The site on rodent Elongin-B posed a problem of mixed chemistry. Aromatic and aliphatic side chains on its strands lay beside charged groups and a proline-containing loop, so a nanobody had to cover nonpolar surface while giving polar groups partners in exchange for water.

Target sequence: LQASALSVYLMIRRHKTTIFVEAQESSTVLELKLMVEGLLQRPPEQQRLYKNDQLLEDGKTLGECGFTRHTALPHAPATVGLAFGKDAAFEALCIEP

Starting nanobody: QVQLQESGGGLVQPGGSLRLSCAASGFHLRPYPTSWVRQAPGEGREWVSDITRFREDTFYADSVKGRFTIARDNVKNTLYLLMDSLKSDDTAVYYCARMLVYNWGFGKARFHWGQGTQVTVSS

Backbone model:
Amino acid sequence: LQASALSVYLMIRRHKTTIFVEAQESSTVLELKLMVEGLLQRPPEQQRLYKNDQLLEDGKTLGECGFTRHTALPHAPATVGLAFGKDAAFEALCIEP
Amino acid sequence: QVQLQESGGGLVQPGGSLRLSCAASGFHLRPYPTSWVRQAPGEGREWVSDITRFREDTFYADSVKGRFTIARDNVKNTLYLLMDSLKSDDTAVYYCARMLVYNWGFGKARFHWGQGTQVTVSS
């Protein structure tokens, strides 16, 4: 009954790339990185995810980061910034219009 | 091939009720979030309601909350908007819409729209 109650809708954006993701408020940032890995072939340790300019921690839920059913809507998904890196050398966050 | 066809609009008095239908063909509604949107004369399009792939997971604009109900019939592949306690401010063309993304992967955000159905609330 409760498994699907709190969907959140996200745009994960990096440079000119936008990925649309349906997730749950209870999903973790790490779980979101695993979804990105499936699509972009980059492992979670090579990803940084951001809300606005704030780096998101792997262990936090999307709800704890402020992505809720009220702010990440199907018709108006919330934006998650994405930056890639390797060996601790990450690019700056850059989202092109 | 993918089509959304709205129907059920009409002229009603304030306080009246209507049920709008949106028949989908060429795809199944269930896997996708879908929406009702309306456009009043001289105004931009205003979001009204969403339903996710989960039938009980629904959203409403504050202006219609408590008066409108979105529902989906997966057997008939039809989206509904049940409108009660209609006001003159609800006068608009109503559209159903689907966001065009493939299982939440790559792509540009696009919406597939129907042609709309006119709702007029007047004395």
């Amino acid at each position: 009954l409760q498994a699907s109650a709190l969907s959140v809708y996200l745009m994960i954006r990096r440079h000119k790339t936008t990925i649309f993701v349906e997730a749950q408020e209870s999903s973790t940032v790490l779980e979101l990185k695993l979804m990105v890995e499936g699509l972009l072939q980059r492992p979670p340790e090579q990803q940084r995810l951001y809300k606005n300019d704030q780096l998101l921690e792997d262990g936090k839920t999307l709800g704890e980061c402020g992505f809720t059913r009220h702010t990440a809507l199907p018709h108006a998904p919330a934006t998650v910034g994405l930056a890639f890196g390797k060996d601790a050398a990450f690019e700056a966050l850059c989202i092109e219009p | 091939q993918v089509q959304l066809q709205e129907s059920g609009g009409g002229l009603v008095q304030p306080g009246g009720s209507l049920r709008l239908s949106c028949a989908a063909s060429g795809f199944h509604l269930r896997p996708y979030p879908t929406s009702w949107v309306r456009q009043a004369p001289g105004e931009g399009r205003e979001w009204v309601s969403d339903i996710t792939r989960f039938r009980e997971d629904t959203f409403y604009a504050d202006s219609v909350k408590g008066r409108f109900t979105i529902a989906r019939d997966n057997v008939k592949n039809t989206l509904y908007l049940l409108m009660d306690s209609l006001k003159s401010d609800d006068t608009a063309v109503y559209y159903c819409a689907r966001m065009l993304v493939y299982n939440w992967g790559f792509g540009k955000a696009r919406f597939h729209w129907g042609q709309g159905t006119q709702v007029t609330v007047s004395s």

Residues are numbered sequentially along each chain, without antibody conventions. All structures were computed, so every effect on binding is a prediction rather than a measurement.

## Trial 1: Positions 52, 58 and 105

A nanobody with valine in place of Thr52, arginine in place of Thr58 and alanine in place of Gly105 ranked worse than the start. In CDR2, Thr52 had rested against target Tyr9, and Thr58 had made a backbone hydrogen bond to target Arg69. No reliable binding arrangement emerged to explain the loss.

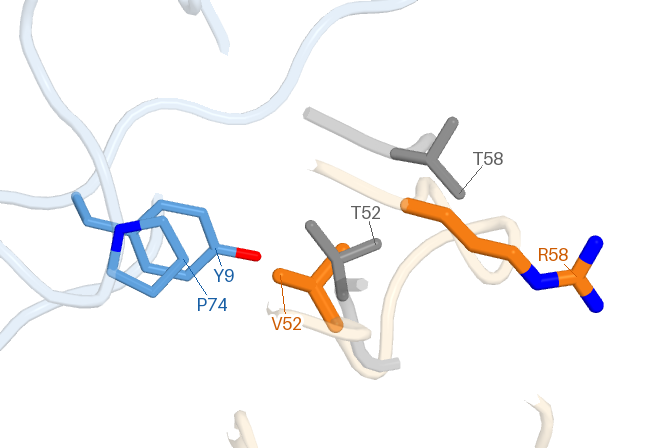
Positions 52 and 58 near target Tyr9 and Pro74, with the old threonines gray, the new valine and arginine orange, and target residues blue. Each close-up shows one of several predicted models, with close polar atoms joined by dashes; the description keeps to bonds found in a majority of the models.

## Trial 2: Positions 59, 101 and 105

Tyrosine in place of Phe59, isoleucine in place of Val101 and alanine in place of Gly105 decreased predicted affinity. Phe59 had covered target Arg69, Leu73 and Pro74, while Val101 in CDR3 met target Phe20. Although each substitution was conservative, the variant could not be placed with confidence.

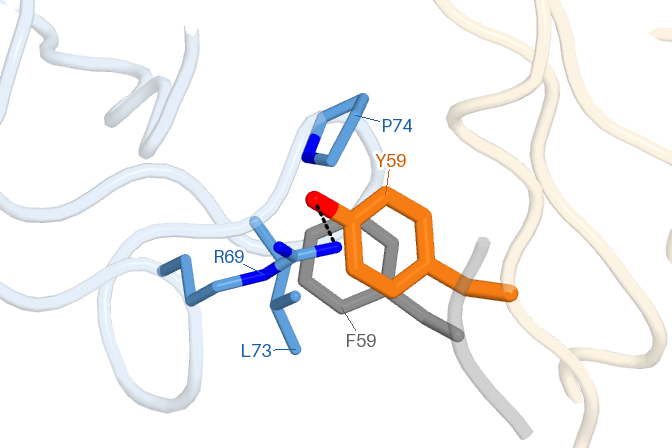
Tyrosine in place of Phe59, with target Arg69, Leu73 and Pro74.

## Trial 3: Positions 50 and 59

Isoleucine in place of Asp50, with tyrosine in place of Phe59, was predicted to be damaging. The new contacts were uncertain, but isoleucine's side chain could not reproduce the hydrogen bond from Asp50 to target His75, a plausible cost.

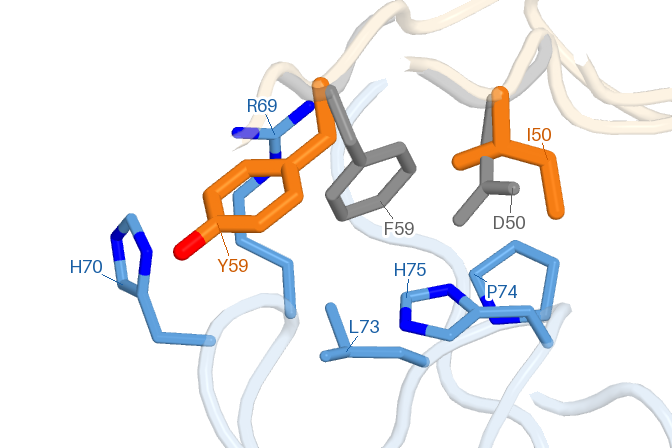
Binder Ile50 and Tyr59 laid onto the earlier pose, near target Arg69, Pro74 and His75.

## Trial 4: Positions 53, 59 and 107

Asparagine in place of Arg53, threonine in place of Phe59 and tyrosine in place of Gly107 brought a predicted loss. Arg53 had formed a salt bridge with target Glu22, and Gly107 had grazed target Thr18 and Phe20. Without a dependable model, lost charge, a lost ring and added bulk all remained possible causes.

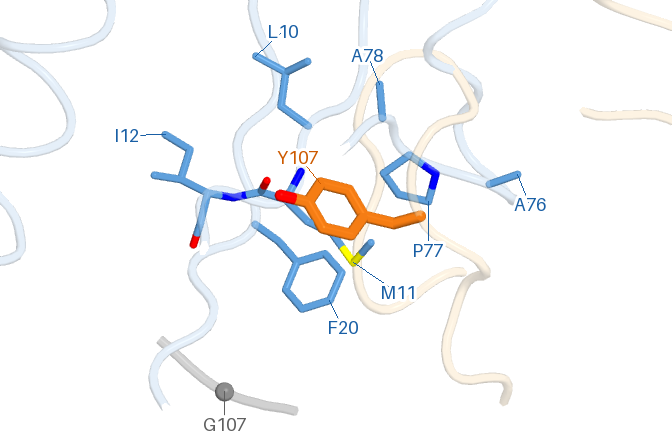
Tyrosine in place of Gly107, laid onto the earlier pose near target Met11, Phe20 and Pro77.

## Trial 5: Positions 33, 101 and 105

With glycine in place of both Pro33 and Val101, and arginine in place of Gly105, the nanobody was predicted to bind more weakly. Pro33 in CDR1 had touched target Tyr9 and Pro74. The glycines perhaps sacrificed packing and rigidity, though the new geometry was unresolved. The start remained the best design so far.

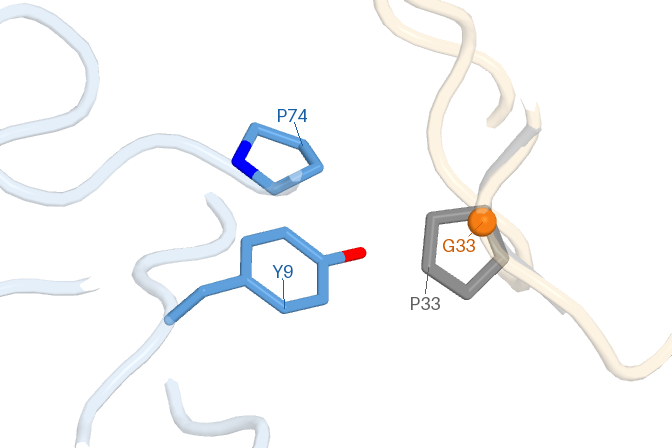
Glycine in place of Pro33, laid onto the earlier pose beside target Tyr9 and Pro74.

## Trial 6: Positions 103, 104 and 105

Valine in place of Asn103, phenylalanine in place of Trp104 and aspartate in place of Gly105 increased predicted affinity, and all were carried forward. The pose shifted: whereas Trp104 had covered target Tyr9, Val21 and Glu22, Phe104 met target Ile19 and Leu40. Backbone hydrogen bonds now joined Tyr102 and Val103 to target Phe20, and Asp105 to target Thr18. This strand-like pairing probably helped, although no single substitution could be credited.

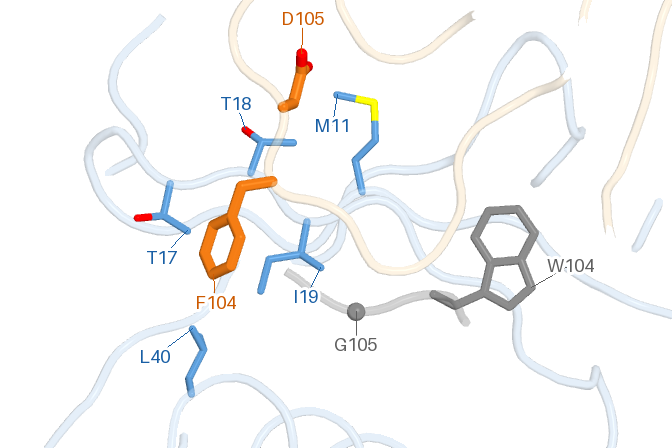
Binder Phe104 and Asp105 near target Thr18, Ile19 and Leu40, with the earlier binder overlaid.

## Trial 7: Positions 54 and 110

Arginine in place of Phe54 and leucine in place of Arg110 ranked far worse than the best design so far. Phe54 had made only glancing contact, whereas Arg110 had lain against target Phe20 and Pro77 and hydrogen-bonded to the backbone of target Pro74. Losing that donor was a plausible cause, but no trustworthy complex was obtained.

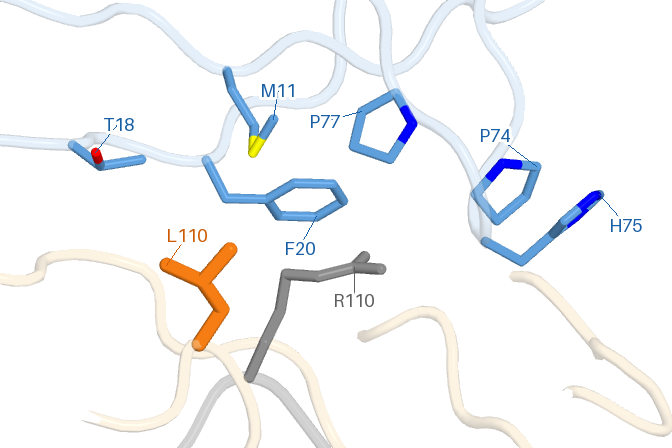
Leucine in place of Arg110, with target Phe20, Pro74 and Pro77.

## Trial 8: Positions 31, 101 and 110

Serine in place of Pro31, phenylalanine in place of Val101 and valine in place of Arg110 caused a large predicted loss. Pro31 had lacked a steady partner, while the other two had touched target Phe20. The variant's placement was uncertain, but removal of Arg110 was again suspect.

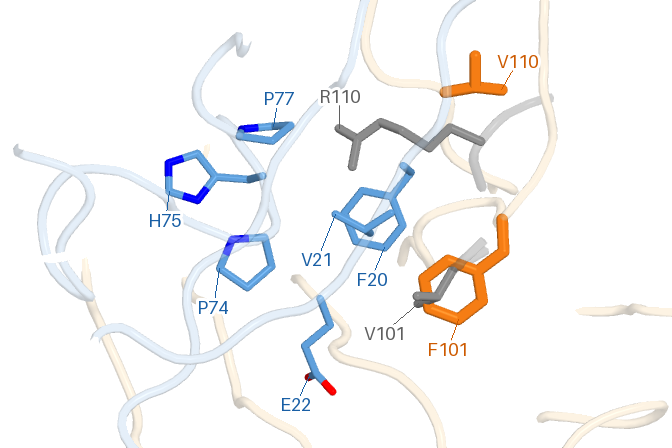
Binder Phe101 and Val110, with target Phe20, Glu22 and Pro74.

## Trial 9: Positions 52 and 54

Tyrosine in place of Thr52 and aspartate in place of Phe54 ranked worse. Tyr52 kept target Tyr9 and reached Pro74, while Asp54 found no steady partner. Phe59 exchanged target Arg69 and Pro74 for His75, against which Asp50 no longer packed. The larger ring may have disturbed its neighbors.

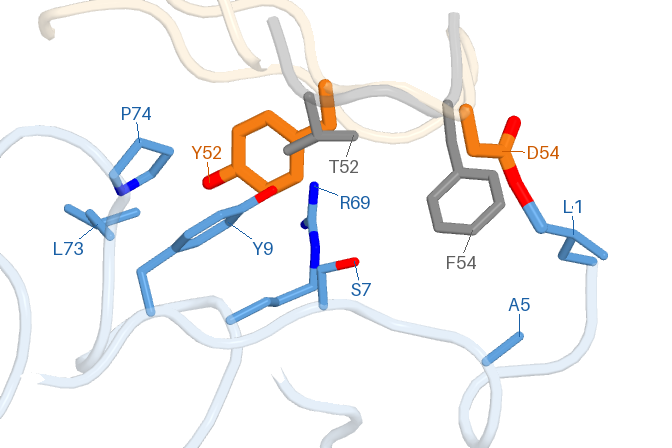
Binder Tyr52 and Asp54, with target Ser7, Tyr9 and Pro74.

## Trial 10: Positions 33, 50 and 104

Tryptophan in place of Pro33, leucine in place of Asp50 and asparagine in place of Phe104 were predicted to be severely damaging. No convincing pose emerged. Leucine could not replace the aspartate's hydrogen bonds to target His75, and tryptophan may have crowded target Tyr9.

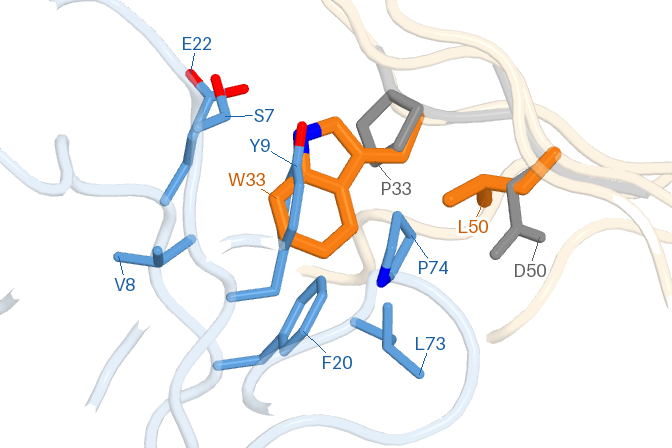
Binder Trp33 and Leu50 laid onto the earlier pose, near target Tyr9 and Pro74.

## Trial 11: Positions 53, 57 and 99

With threonine in place of Arg53, histidine in place of Asp57 and leucine in place of Met99, predicted affinity decreased sharply. Arg53 and Asp57 had formed salt bridges with target Glu22 and Arg69, and Met99 had touched target Phe20, Pro74 and His75. Lost charge pairing may have contributed, though the new contacts were unresolved.

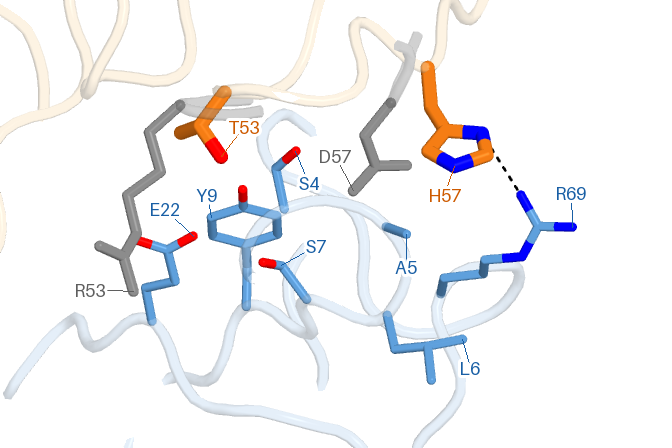
Binder Thr53 and His57, with target Glu22 and Arg69.

## Trial 12: Positions 50, 59 and 104

Tryptophan in place of Asp50, serine in place of Phe59 and asparagine in place of Phe104 ranked far worse. These removed a polar partner for target His75 and rings that had covered target Leu73 and Ile19. The model was too uncertain to separate their effects.

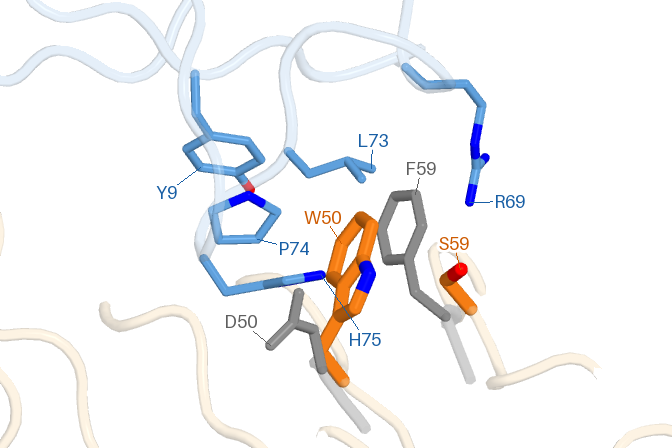
Binder Trp50 and Ser59, with target Leu73, Pro74 and His75.

## Trial 13: Positions 33, 58 and 101

A variant with isoleucine in place of Pro33, glutamate in place of Thr58 and tyrosine in place of Val101 was predicted to bind far more weakly. The old residues had met target Tyr9, Arg69 and Phe20, respectively. With no reliable new contacts, the cause stayed unclear.

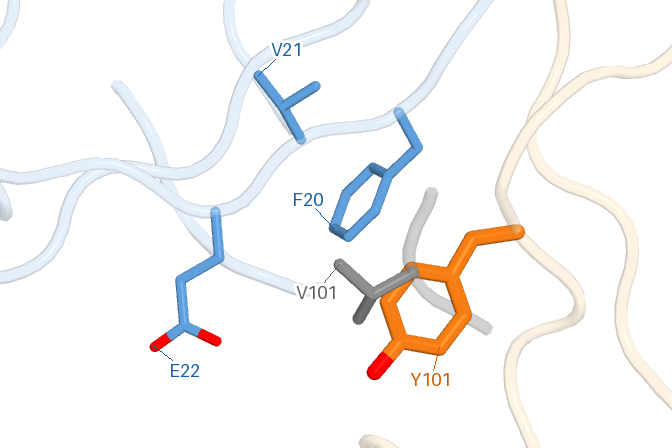
Tyrosine in place of Val101, with target Phe20, Val21 and Glu22.

## Trial 14: Positions 33 and 100

Valine in place of Pro33 and methionine in place of Leu100 gave a predicted loss. Val33 touched target Tyr9 and Pro74, but Met100 lost leucine's faint contact with target Phe20. Hydrogen bonds from Tyr102 to target Glu22 and from Val103 to target Phe20 disappeared, suggesting a loosened CDR3.

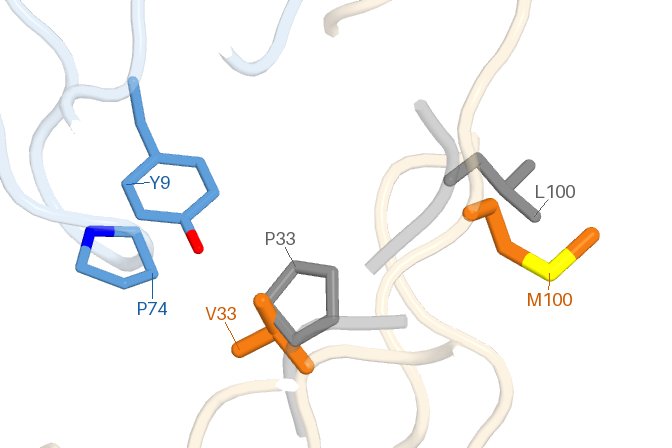
Binder Val33 and Met100, with target Tyr9 and Pro74.

## Trial 15: Positions 103, 104 and 110

Glycine in place of Val103, leucine in place of Phe104 and glutamine in place of Arg110 ranked worse. The pose shifted, leaving Gly103 and Leu104 only brushing the target and Gln110 without a steady partner. Both backbone hydrogen bonds to target Phe20 vanished, which probably contributed.

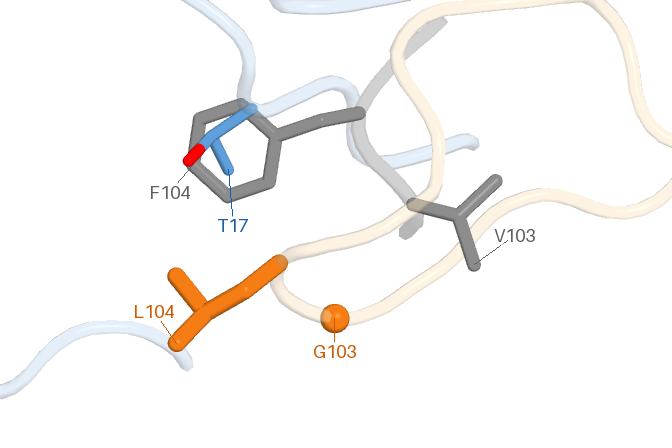
Binder Gly103 and Leu104 near target Thr17, with the earlier binder overlaid.

## Trial 16: Positions 101 and 102

Phenylalanine in place of Val101 and glycine in place of Tyr102 were predicted to be advantageous, and both were kept. Valine had touched only target Phe20; the ring also reached target Tyr9, Val21 and Glu22, the patch once covered by Trp104. Gly102 retained the backbone bond to target Phe20. Val103 lost its own but packed against target Leu39 and Leu40, as Phe104 left target Ile19 and Leu40. Phe101 had also appeared in trial 8, so its value may have depended on keeping Arg110 or on room provided by Gly102.

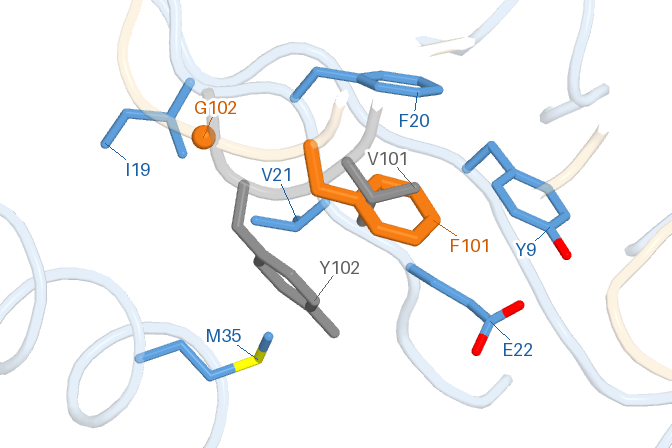
Binder Phe101 and Gly102, with target Tyr9, Phe20, Val21 and Glu22.

## Trial 17: Positions 106, 107 and 108

Alanine in place of Phe106, aspartate in place of Gly107 and glutamate in place of Lys108 produced a large predicted gain and were retained. Ala106 gave up the contact with target Lys16, Asp107 newly touched target Met11, and position 108 still had no steady partner. Arg110 regained contact with target Pro77 and hydrogen-bonded to the backbones of target Pro74 and His75. The more acidic loop may have positioned this arginine, since the substituted residues' own contacts explained little.

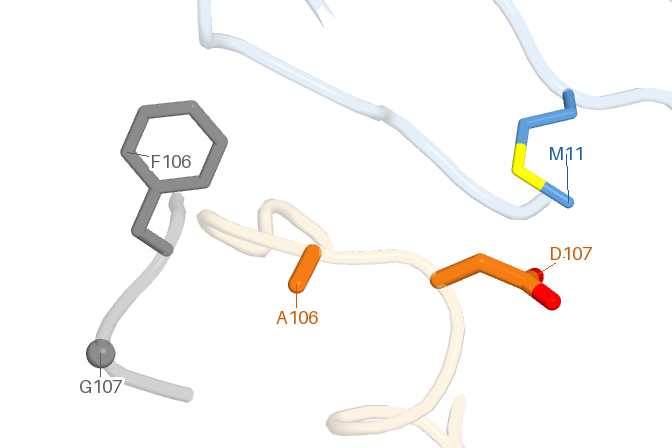
Binder Ala106 and Asp107 near target Met11, with the earlier binder overlaid.

## What the target wants

The best design overall combined the substitutions of trials 6, 16 and 17 and ranked far better than the start.

Final nanobody: QVQLQESGGGLVQPGGSLRLSCAASGFHLRPYPTSWVRQAPGEGREWVSDITRFREDTFYADSVKGRFTIARDNVKNTLYLLMDSLKSDDTAVYYCARMLFGVFDADEARFHWGQGTQVTVSS

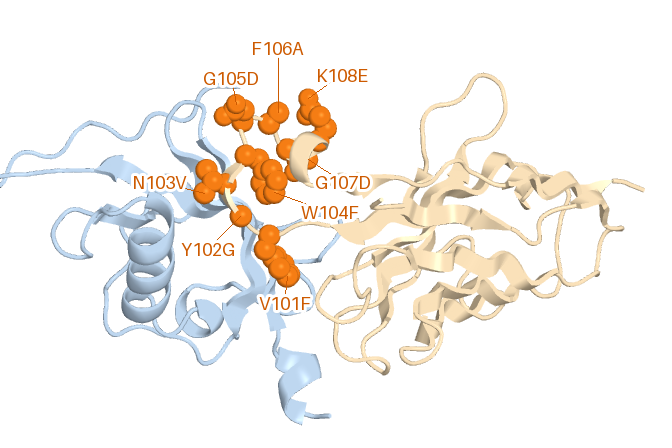
The final complex, with the target pale blue, the binder pale orange and side chains differing from the start as orange spheres.

The predictions favored a CDR3 whose backbone paired with the target strand, through Gly102 to target Phe20 and Phe104 to target Thr18. Nonpolar side chains completed this face: Met99 and aromatic Phe101 against target Phe20, and Val103 against target Leu39 and Leu40. Compact Pro33 and Thr52 suited target Tyr9, while the rings of Phe59 and framework Trp47 covered the target loop from Leu73 to His75.

The favored polar partners were Asp50 for target His75, basic Arg53 for target Glu22, acidic Asp57 for target Arg69, and Arg110 for the target loop's backbone. The predictions argued against nonpolar residues at binder position 50, added bulk at 33 or 52, and replacing Phe59, Arg110 or the salt-bridging residues. Because every trial combined substitutions, each of these preferences remained an inference.